The target is a type II toxin-antitoxin system RelE/ParE family toxin from Ignavibacteria, possibly one domain of it.

Target sequence: MPFVVLIPKKVEKQIAALPVEVIERVLLLLGGLTNNPFPQNSKKLKNRNGYRLRIGEYRIIYEINENERSIIVLRVAHRKEVYKK

Starting minibinder: NFLRAFLESLMNLIFQIPQLYNLVIRIHEAAIEEEEEEEEEEEEEEEEEEETEEERRRRRRRRFRELMAALGRVVARLVREWEEEQRRRARQ

Structure prediction before any mutation:
């Protein structure tokens, strides 16, 4: 049974700011998460709950709730922006 | 059962596509909101040449077409990957 991917308004705005070719890759990765929340290119974060996916210079941060079978996307940002916010 | 696995995987694919479409719509709407917020700030500074309303509409339509094309490519890839998996299963 697939996971539900939840994308808050703040994250929608972060995705909207990306170049279209990056958005395309984000869409593909998010589609994959519904079937497999632990893809090979995902890494667990060291200092907090959640996981990280890489898309070139960008990062997707998400958490998984296995009990509810849901995934919440917490942040999509350029790697340079991760340190500012 | 092979038939059950096939139908289950097909149903998963069918549910993914509307979710991705809705996300693209929301991303497009969010981009419009961000532009409107930026325009309010620029009115105070008045340093940039103004786009005409027609140029703004053309830019938004172009970006939307590009987003929809990107969605189409993603869907096509998801369908191809699903088809390859079914062929792999049939060869077992």
């Amino acid at each position: 049974m697939p996971f539900v991917v939840l994308i808050p308004k703040k994250v929608e705005k972060q995705i909207a700011a990306l170049p279209v070719e990056v958005i395309e890759r984000v869409l593909l990765l998010l589609g994959g998460l519904t079937n497999n929340p632990f893809p090979q290119n995902s890494k667990k974060l060291k200092n907090r709950n959640g996981y990280r996916l890489r898309i070139g210079e960008y990062r997707i941060i998400y958490e998984i709730n296995e009990n509810e079978r849901s995934i919440i996307v917490l942040r999509v940002a350029h790697r340079k922006e991760v340190y500012k916010k | 059962n092979f038939l059950r696995a096939f139908l289950e995987s097909l149903m998963n694919l069918i549910f993914q596509i509307p979710q991705l479409y809705n996300l693209v719509i929301r991303i497009h709407e969010a981009a419009i909101e961000e532009e409107e917020e930026e325009e309010e700030e620029e009115e105070e500074e008045e340093e940039e040449e103004e786009e005409t309303e027609e140029e703004r509409r053309r830019r938004r339509r172009r970006r939307f077409r590009e987003l929809m094309a990107a969605l189409g490519r993603v869907v096509a890839r998801l369908v191809r990957e699903w088809e390859e998996e079914q062929r792999r299963r049939a060869r077992q």

All structures and binding effects described here are inferred by computation, not measured.

## Variant 1

The binder change p.Arg73Lys replaces a helix 2 arginine that rests against target Glu24 and forms a salt bridge with it. The calculation strongly disfavors it, and no reliable binding pose emerges. Lysine keeps the charge, so arginine's longer reach and broad, hydrogen-bonding tip may be what matters.

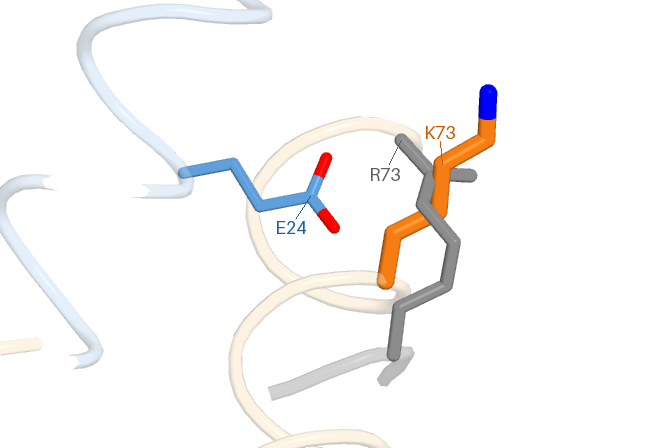
Binder p.Arg73Lys near target Glu24, overlaid on the earlier pose, with the old side chain gray, the new one orange and target residues blue. Each close-up shows one of several predicted models, with close polar atoms joined by dashes; the text counts only contacts that most of the models share.

## Variant 2

This variant combines p.Glu8Arg, p.Gln16Ile, p.Ala31Gly and p.Glu50Gly. In binder helix 1, Gln16 hydrogen-bonds to target Thr34 and Asn35, and Ala31 grazes target Ala16. Binder Glu8 and the loop residue Glu50 have no consistent partner.

Affinity is expected to fall sharply, and the binder's placement becomes uncertain. Isoleucine cannot make glutamine's side-chain hydrogen bonds, and glycine may loosen the helix, but these effects cannot be separated here.

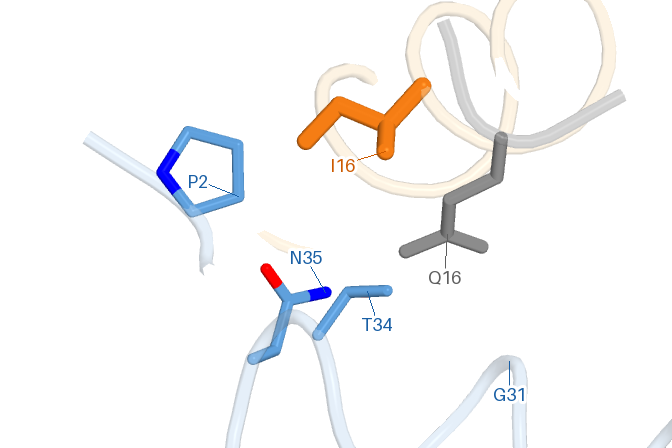
Binder p.Gln16Ile with target Pro2, Gly31, Thr34 and Asn35.

## Variant 3

With p.Leu67Gly, binder helix 2 gives up a side chain that lies against target Val20 and Ile23. The change is predicted to be severely damaging, leaving no convincing pose. Leucine's bulk probably covers this hydrophobic patch, and glycine also supports a helix poorly.

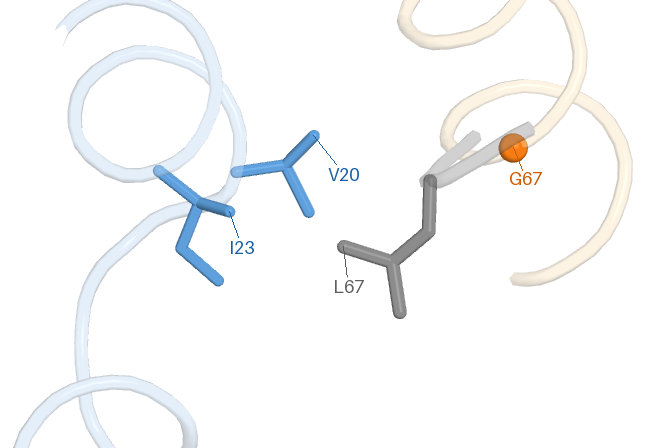
Binder p.Leu67Gly beside target Val20 and Ile23, overlaid on the earlier pose.

## Variant 4

The changes p.Asn12Ile, p.Leu23Asp, p.Glu34His and p.Glu37Leu all fall in binder helix 1. Asn12 touches target Pro2, and Leu23 sits against target Ile7 and Leu27. Binder Glu34 forms a salt bridge with target Lys13, which binder Glu37 only brushes.

The variant is predicted to bind much worse and has no dependable pose. Burying aspartate among hydrophobic residues is a plausible cause, though the other changes may contribute.

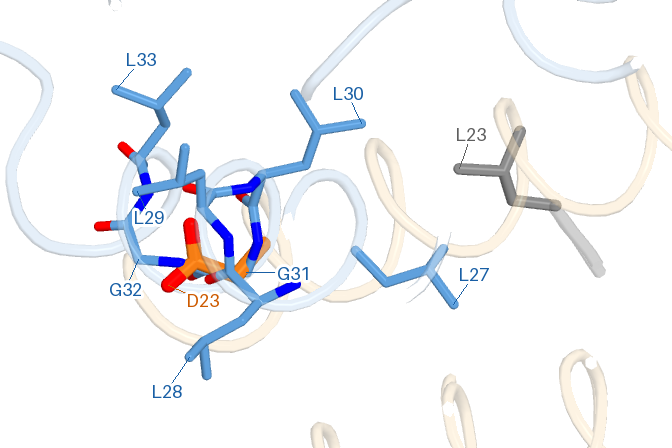
Binder p.Leu23Asp with target Leu27 through Leu33, overlaid on the earlier pose.

## Variant 5

Here the binder carries p.Leu20Phe, p.Ile27Leu, p.Arg63Phe and p.Leu78Phe. In helix 1, Leu20 meets target Leu27, and Ile27 nestles against target Ile15, Ala16 and Ile23. In helix 2, Arg63 hydrogen-bonds to the backbone of target Ala16 and Leu18, and Leu78 touches target Leu28.

The set is predicted to destabilize the complex greatly, and its geometry is unresolved. Three new aromatic rings may crowd the interface, and phenylalanine cannot replace arginine's hydrogen bonds.

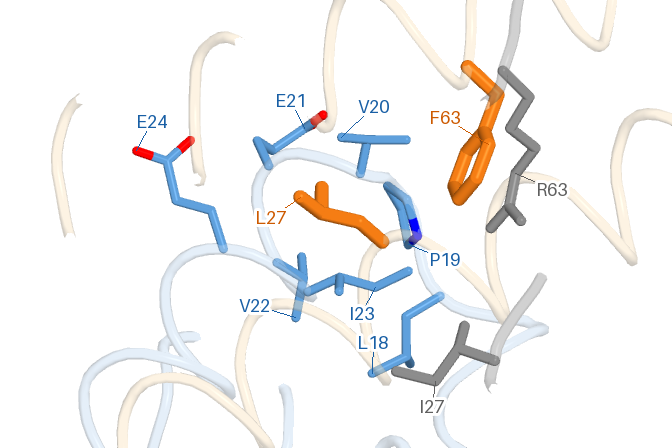
Binder p.Arg63Phe and p.Ile27Leu with target Leu18 through Glu24, overlaid on the earlier pose.

## Variant 6

On its own, p.Leu23Ser alters the binder leucine that contacts target Ile7 and Leu27. The calculation disfavors it heavily and gives no trustworthy pose. Serine, like the aspartate in variant 4, is small and polar, which suggests that this site needs hydrophobic bulk.

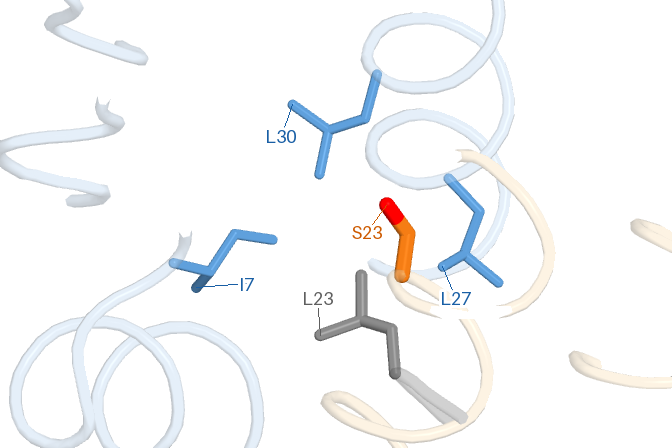
Binder p.Leu23Ser with target Ile7, Leu27 and Leu30, overlaid on the earlier pose.

## Variant 7

The binder changes are p.Ala30Arg, p.Glu34Ala, p.Leu67Val and p.Ala70Thr. Ala30 lies against target Lys13, which also pairs with binder Glu34. On binder helix 2, Leu67 covers target Val20 and Ile23, and Ala70 adjoins target Glu24.

Much weaker binding is predicted, without a settled pose. The new arginine may repel target Lys13, while valine and threonine, both branched near the backbone, may suit the helix less well. No single change can be blamed.

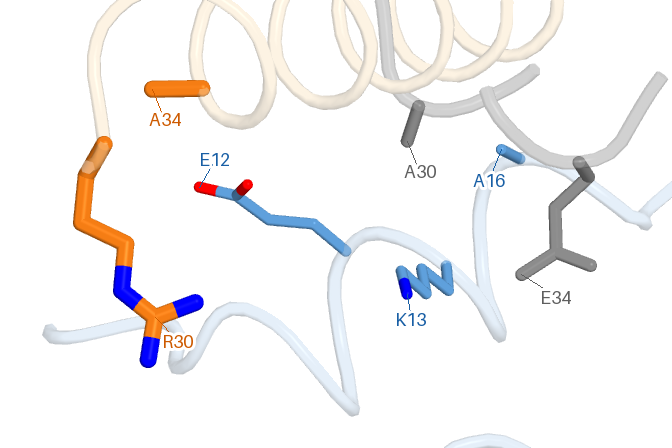
Binder p.Ala30Arg and p.Glu34Ala with target Glu12, Lys13 and Ala16, overlaid on the earlier pose.

## Variant 8

The change p.Glu34Asn puts a shorter, neutral amide in place of the binder glutamate that forms a salt bridge with target Lys13. It is expected to enhance affinity greatly, and the variant becomes the current lead.

Binder Asn34 rests against target Lys13 and hydrogen-bonds to its backbone. Elsewhere, binder Gln16 gains a hydrogen bond to the target Gly31 backbone, binder Ala30 reaches target Glu12, and binder Glu33 pairs with target Lys9. Binder Leu20 loses contact with target Leu27. A short bond to the backbone may position the helix more precisely than a flexible, exposed salt bridge does.

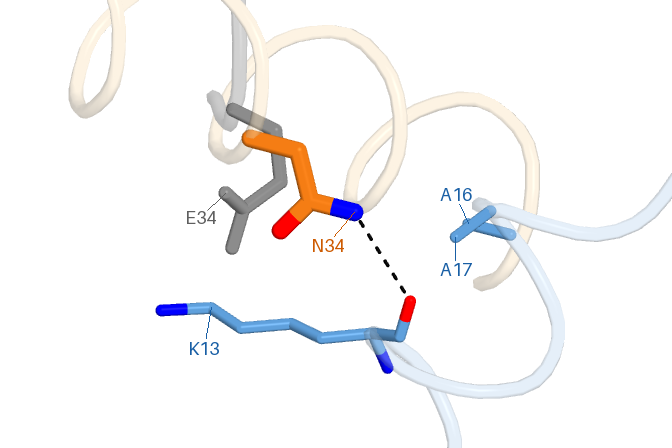
Binder p.Glu34Asn with target Lys13, Ala16 and Ala17.

## Variant 9

The current lead, with Asn34, receives p.Val24Leu, p.Arg26His, p.Ala30Ile and p.Glu37Ser in helix 1. Binder Val24 touches target Leu27, and binder Ala30 fits against target Glu12 and Lys13. Binder Arg26 and Glu37 form salt bridges with target Glu12 and Lys13, respectively.

The combination is predicted to be highly damaging, and no clear pose remains. It may fail by giving up two charge pairs, by enlarging two closely packed side chains, or both.

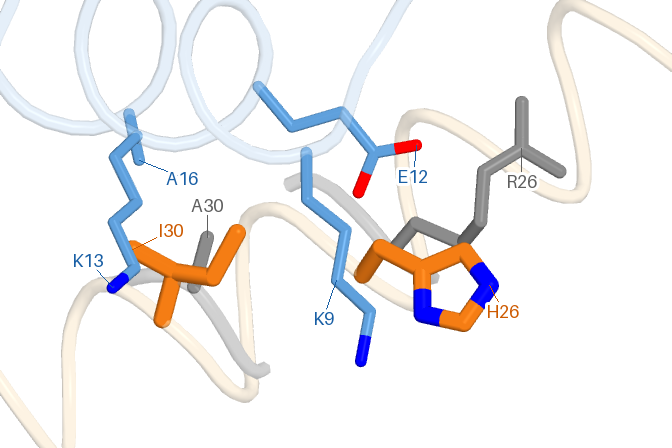
Binder p.Ala30Ile and p.Arg26His with target Lys9, Glu12, Lys13 and Ala16.

## Variant 10

In binder helix 2, p.Phe64Gly removes a ring that has no lasting contact with the target. The variant is predicted to bind far worse than the current lead and lacks a reliable pose. Target contacts do not explain this. The ring may brace the binder's own fold, or glycine may weaken the helix.

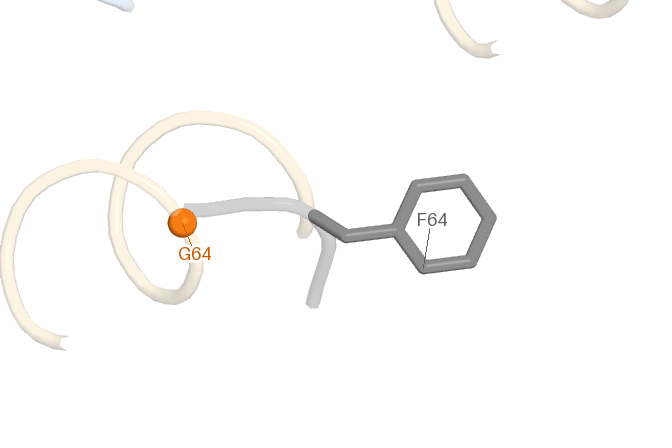
Binder p.Phe64Gly overlaid on the earlier pose, with no target residue close enough to draw.

## Variant 11

This variant joins p.Asn12Leu, p.Gln16Tyr, p.Asn34Asp and p.Val74Ala. Binder Asn12 touches target Pro2, while binder Gln16 hydrogen-bonds to target Thr34 and the Gly31 backbone. Binder Asn34 bonds to the target Lys13 backbone, and binder Val74 contacts target Glu24, Leu27 and Leu28.

A large reduction in affinity is expected, with the binder's position left unclear. Aspartate lacks asparagine's hydrogen-bond donor, tyrosine adds bulk and alanine offers less packing surface. Any of these could be responsible.

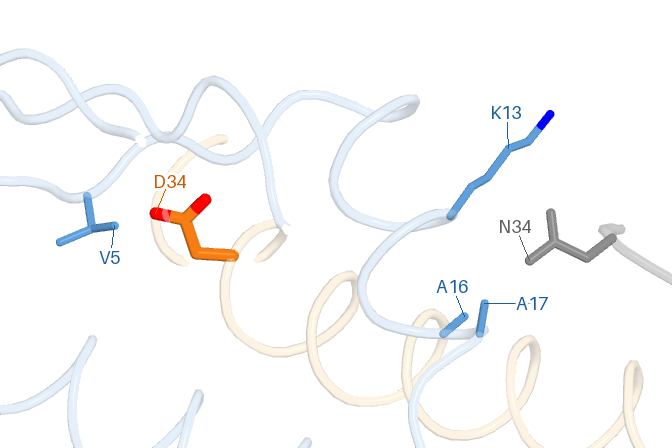
Binder p.Asn34Asp with target Val5, Lys13, Ala16 and Ala17, overlaid on the earlier pose.

## Variant 12

Previously part of variant 2, p.Ala31Gly is now made alone on the current lead. It deletes a binder methyl group that just skims target Ala16. Marked destabilization of the complex is predicted, and no credible pose is found. So light a contact hardly accounts for this, and a more flexible helix 1 is the likelier reason.

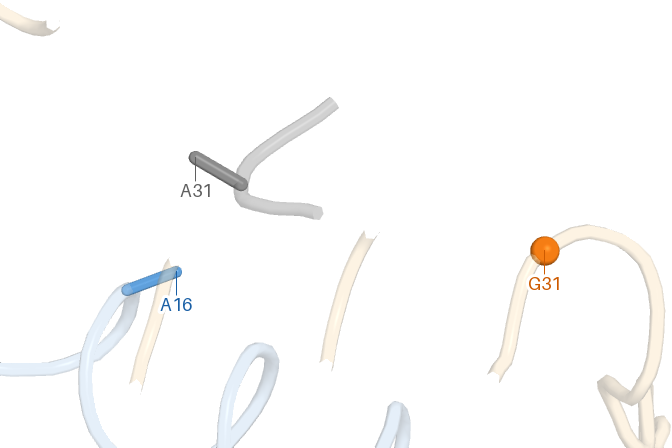
Binder p.Ala31Gly beside target Ala16, overlaid on the earlier pose.

## Variant 13

With p.Asn34Tyr, an aromatic side chain replaces the binder amide that lies against target Lys13 and bonds to its backbone. The calculation strongly disfavors the change. Binder Tyr34 makes no persistent target contact, and the salt bridge from binder Glu33 to target Lys9 disappears. Tyrosine is probably too long and rigid to reproduce asparagine's close fit.

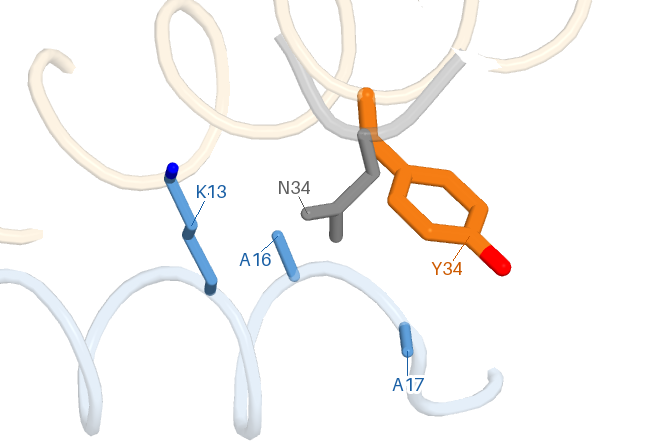
Binder p.Asn34Tyr with target Lys13, Ala16 and Ala17.

## Variant 14

The changes are p.Gln16Asn, p.Arg26Leu, p.Ile27Thr and p.Arg63Val. Binder Gln16 bonds to target Gly31 and Thr34, binder Arg26 pairs with target Glu12, and binder Ile27 contacts target Ile15, Ala16 and Ile23. Binder Arg63 touches target Val20 and bonds to the backbone of target Ala16 and Leu18.

Predicted binding is much worse, with no well-defined pose. The loss of both arginines' polar bonds and of isoleucine's hydrophobic surface could each play a part.

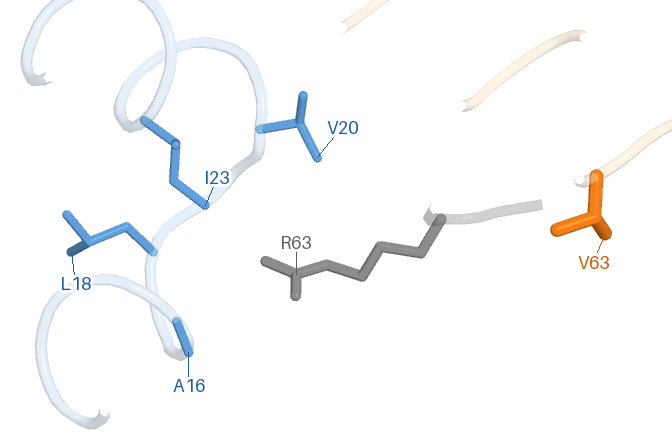
Binder p.Arg63Val with target Ala16, Leu18, Val20 and Ile23, overlaid on the earlier pose.

## Variant 15

Here p.Asn12Asp and p.Gln16Thr accompany p.Glu46Gly and p.Glu66Gln. Binder Asn12 touches target Pro2, and binder Gln16 bonds to target Gly31 and Thr34. The binder's loop residue Glu46 has no regular partner, while its helix 2 residue Glu66 meets target Val20.

The set is predicted to be advantageous and becomes the current lead, retaining Asn34. Binder Thr16 sits against target Gly31 and Thr34 and hydrogen-bonds to the latter. Binder Asp12 and Gln66 keep their predecessors' contacts, and Gly46 has none. Binder Phe15 now reaches target Met1, and binder Gln19 bonds to the backbone of target Phe3 and Val5. The compact threonine may let helix 1 approach this strand, although no change is tested alone.

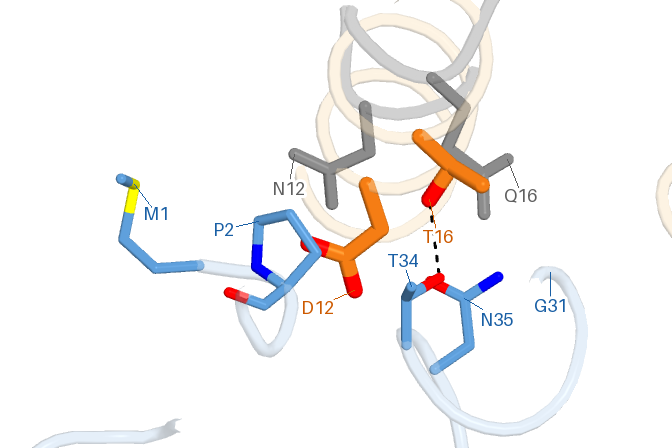
Binder p.Gln16Thr and p.Asn12Asp with target Met1, Pro2, Gly31, Thr34 and Asn35.

## Variant 16

The current lead takes on p.Phe15Met, p.Gln19Glu, p.Leu20Met and p.Leu78Ala. Binder Phe15 covers target Met1 and Pro2, and binder Gln19 bonds to the backbone of target Phe3 and Val5. Binder Leu20 touches target Leu27 and Gly31, and binder Leu78 meets target Leu28.

These changes are expected to reduce affinity and are not kept. Binder Met15, Glu19 and Ala78 have no stable contacts, Met20 retains only target Leu27, and Thr16 loses its contacts. Glutamate cannot both donate and accept backbone hydrogen bonds as glutamine can, which may combine with the lost packing to loosen this end of the interface.

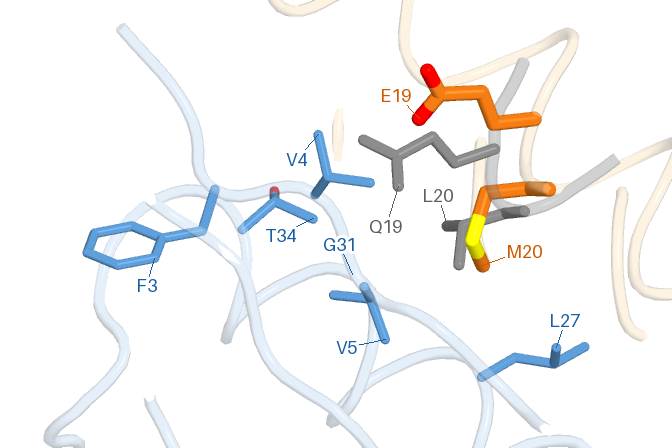
Binder p.Gln19Glu and p.Leu20Met with target Phe3, Val4, Val5, Leu27, Gly31 and Thr34.

## The resulting design

Variant 15 is the best overall, carrying p.Asn12Asp, p.Gln16Thr, p.Glu34Asn, p.Glu46Gly and p.Glu66Gln. It is predicted to bind far better than the starting design, with a confidently modelled interface.

Final sequence: NFLRAFLESLMDLIFTIPQLYNLVIRIHEAAIENEEEEEEEEEEEGEEEEETEEERRRRRRRRFRQLMAALGRVVARLVREWEEEQRRRARQ

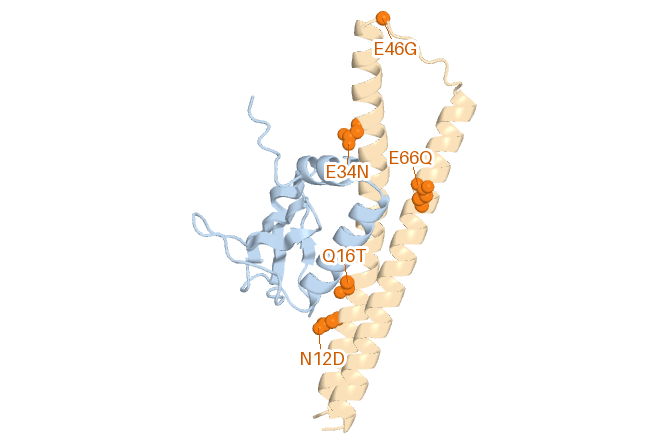
The final complex, with the target pale blue, the binder pale orange and side chains that differ from the start as orange spheres.

## What the predictions favor

The predictions favor aliphatic side chains over target Ile7, Ile15, Val20, Ile23, Leu27 and Leu28, supplied by binder Leu20, Leu23, Val24, Ile27, Leu67, Val74 and Leu78. Single changes support hydrophobic bulk at binder positions 23 and 67 most directly.

Around this core, they favor polar groups of the right length. Binder Asn34 bonds to the target Lys13 backbone and is preferred to glutamate or tyrosine. Binder Arg73 is preferred to lysine opposite target Glu24. With evidence only from combined changes or modelled contacts, binder Arg26 pairs with target Glu12, binder Glu33 and Glu37 with target Lys13, and binder Arg63 with the target Ala16 backbone. On similar evidence, binder Phe15, Thr16 and Gln19 suit the target's N-terminal residues and Thr34.

The calculations disfavor small polar residues in the hydrophobic core, tyrosine at binder position 34, and glycine at binder helix positions 31, 64 and 67, even where the original side chain has little or no contact with the target.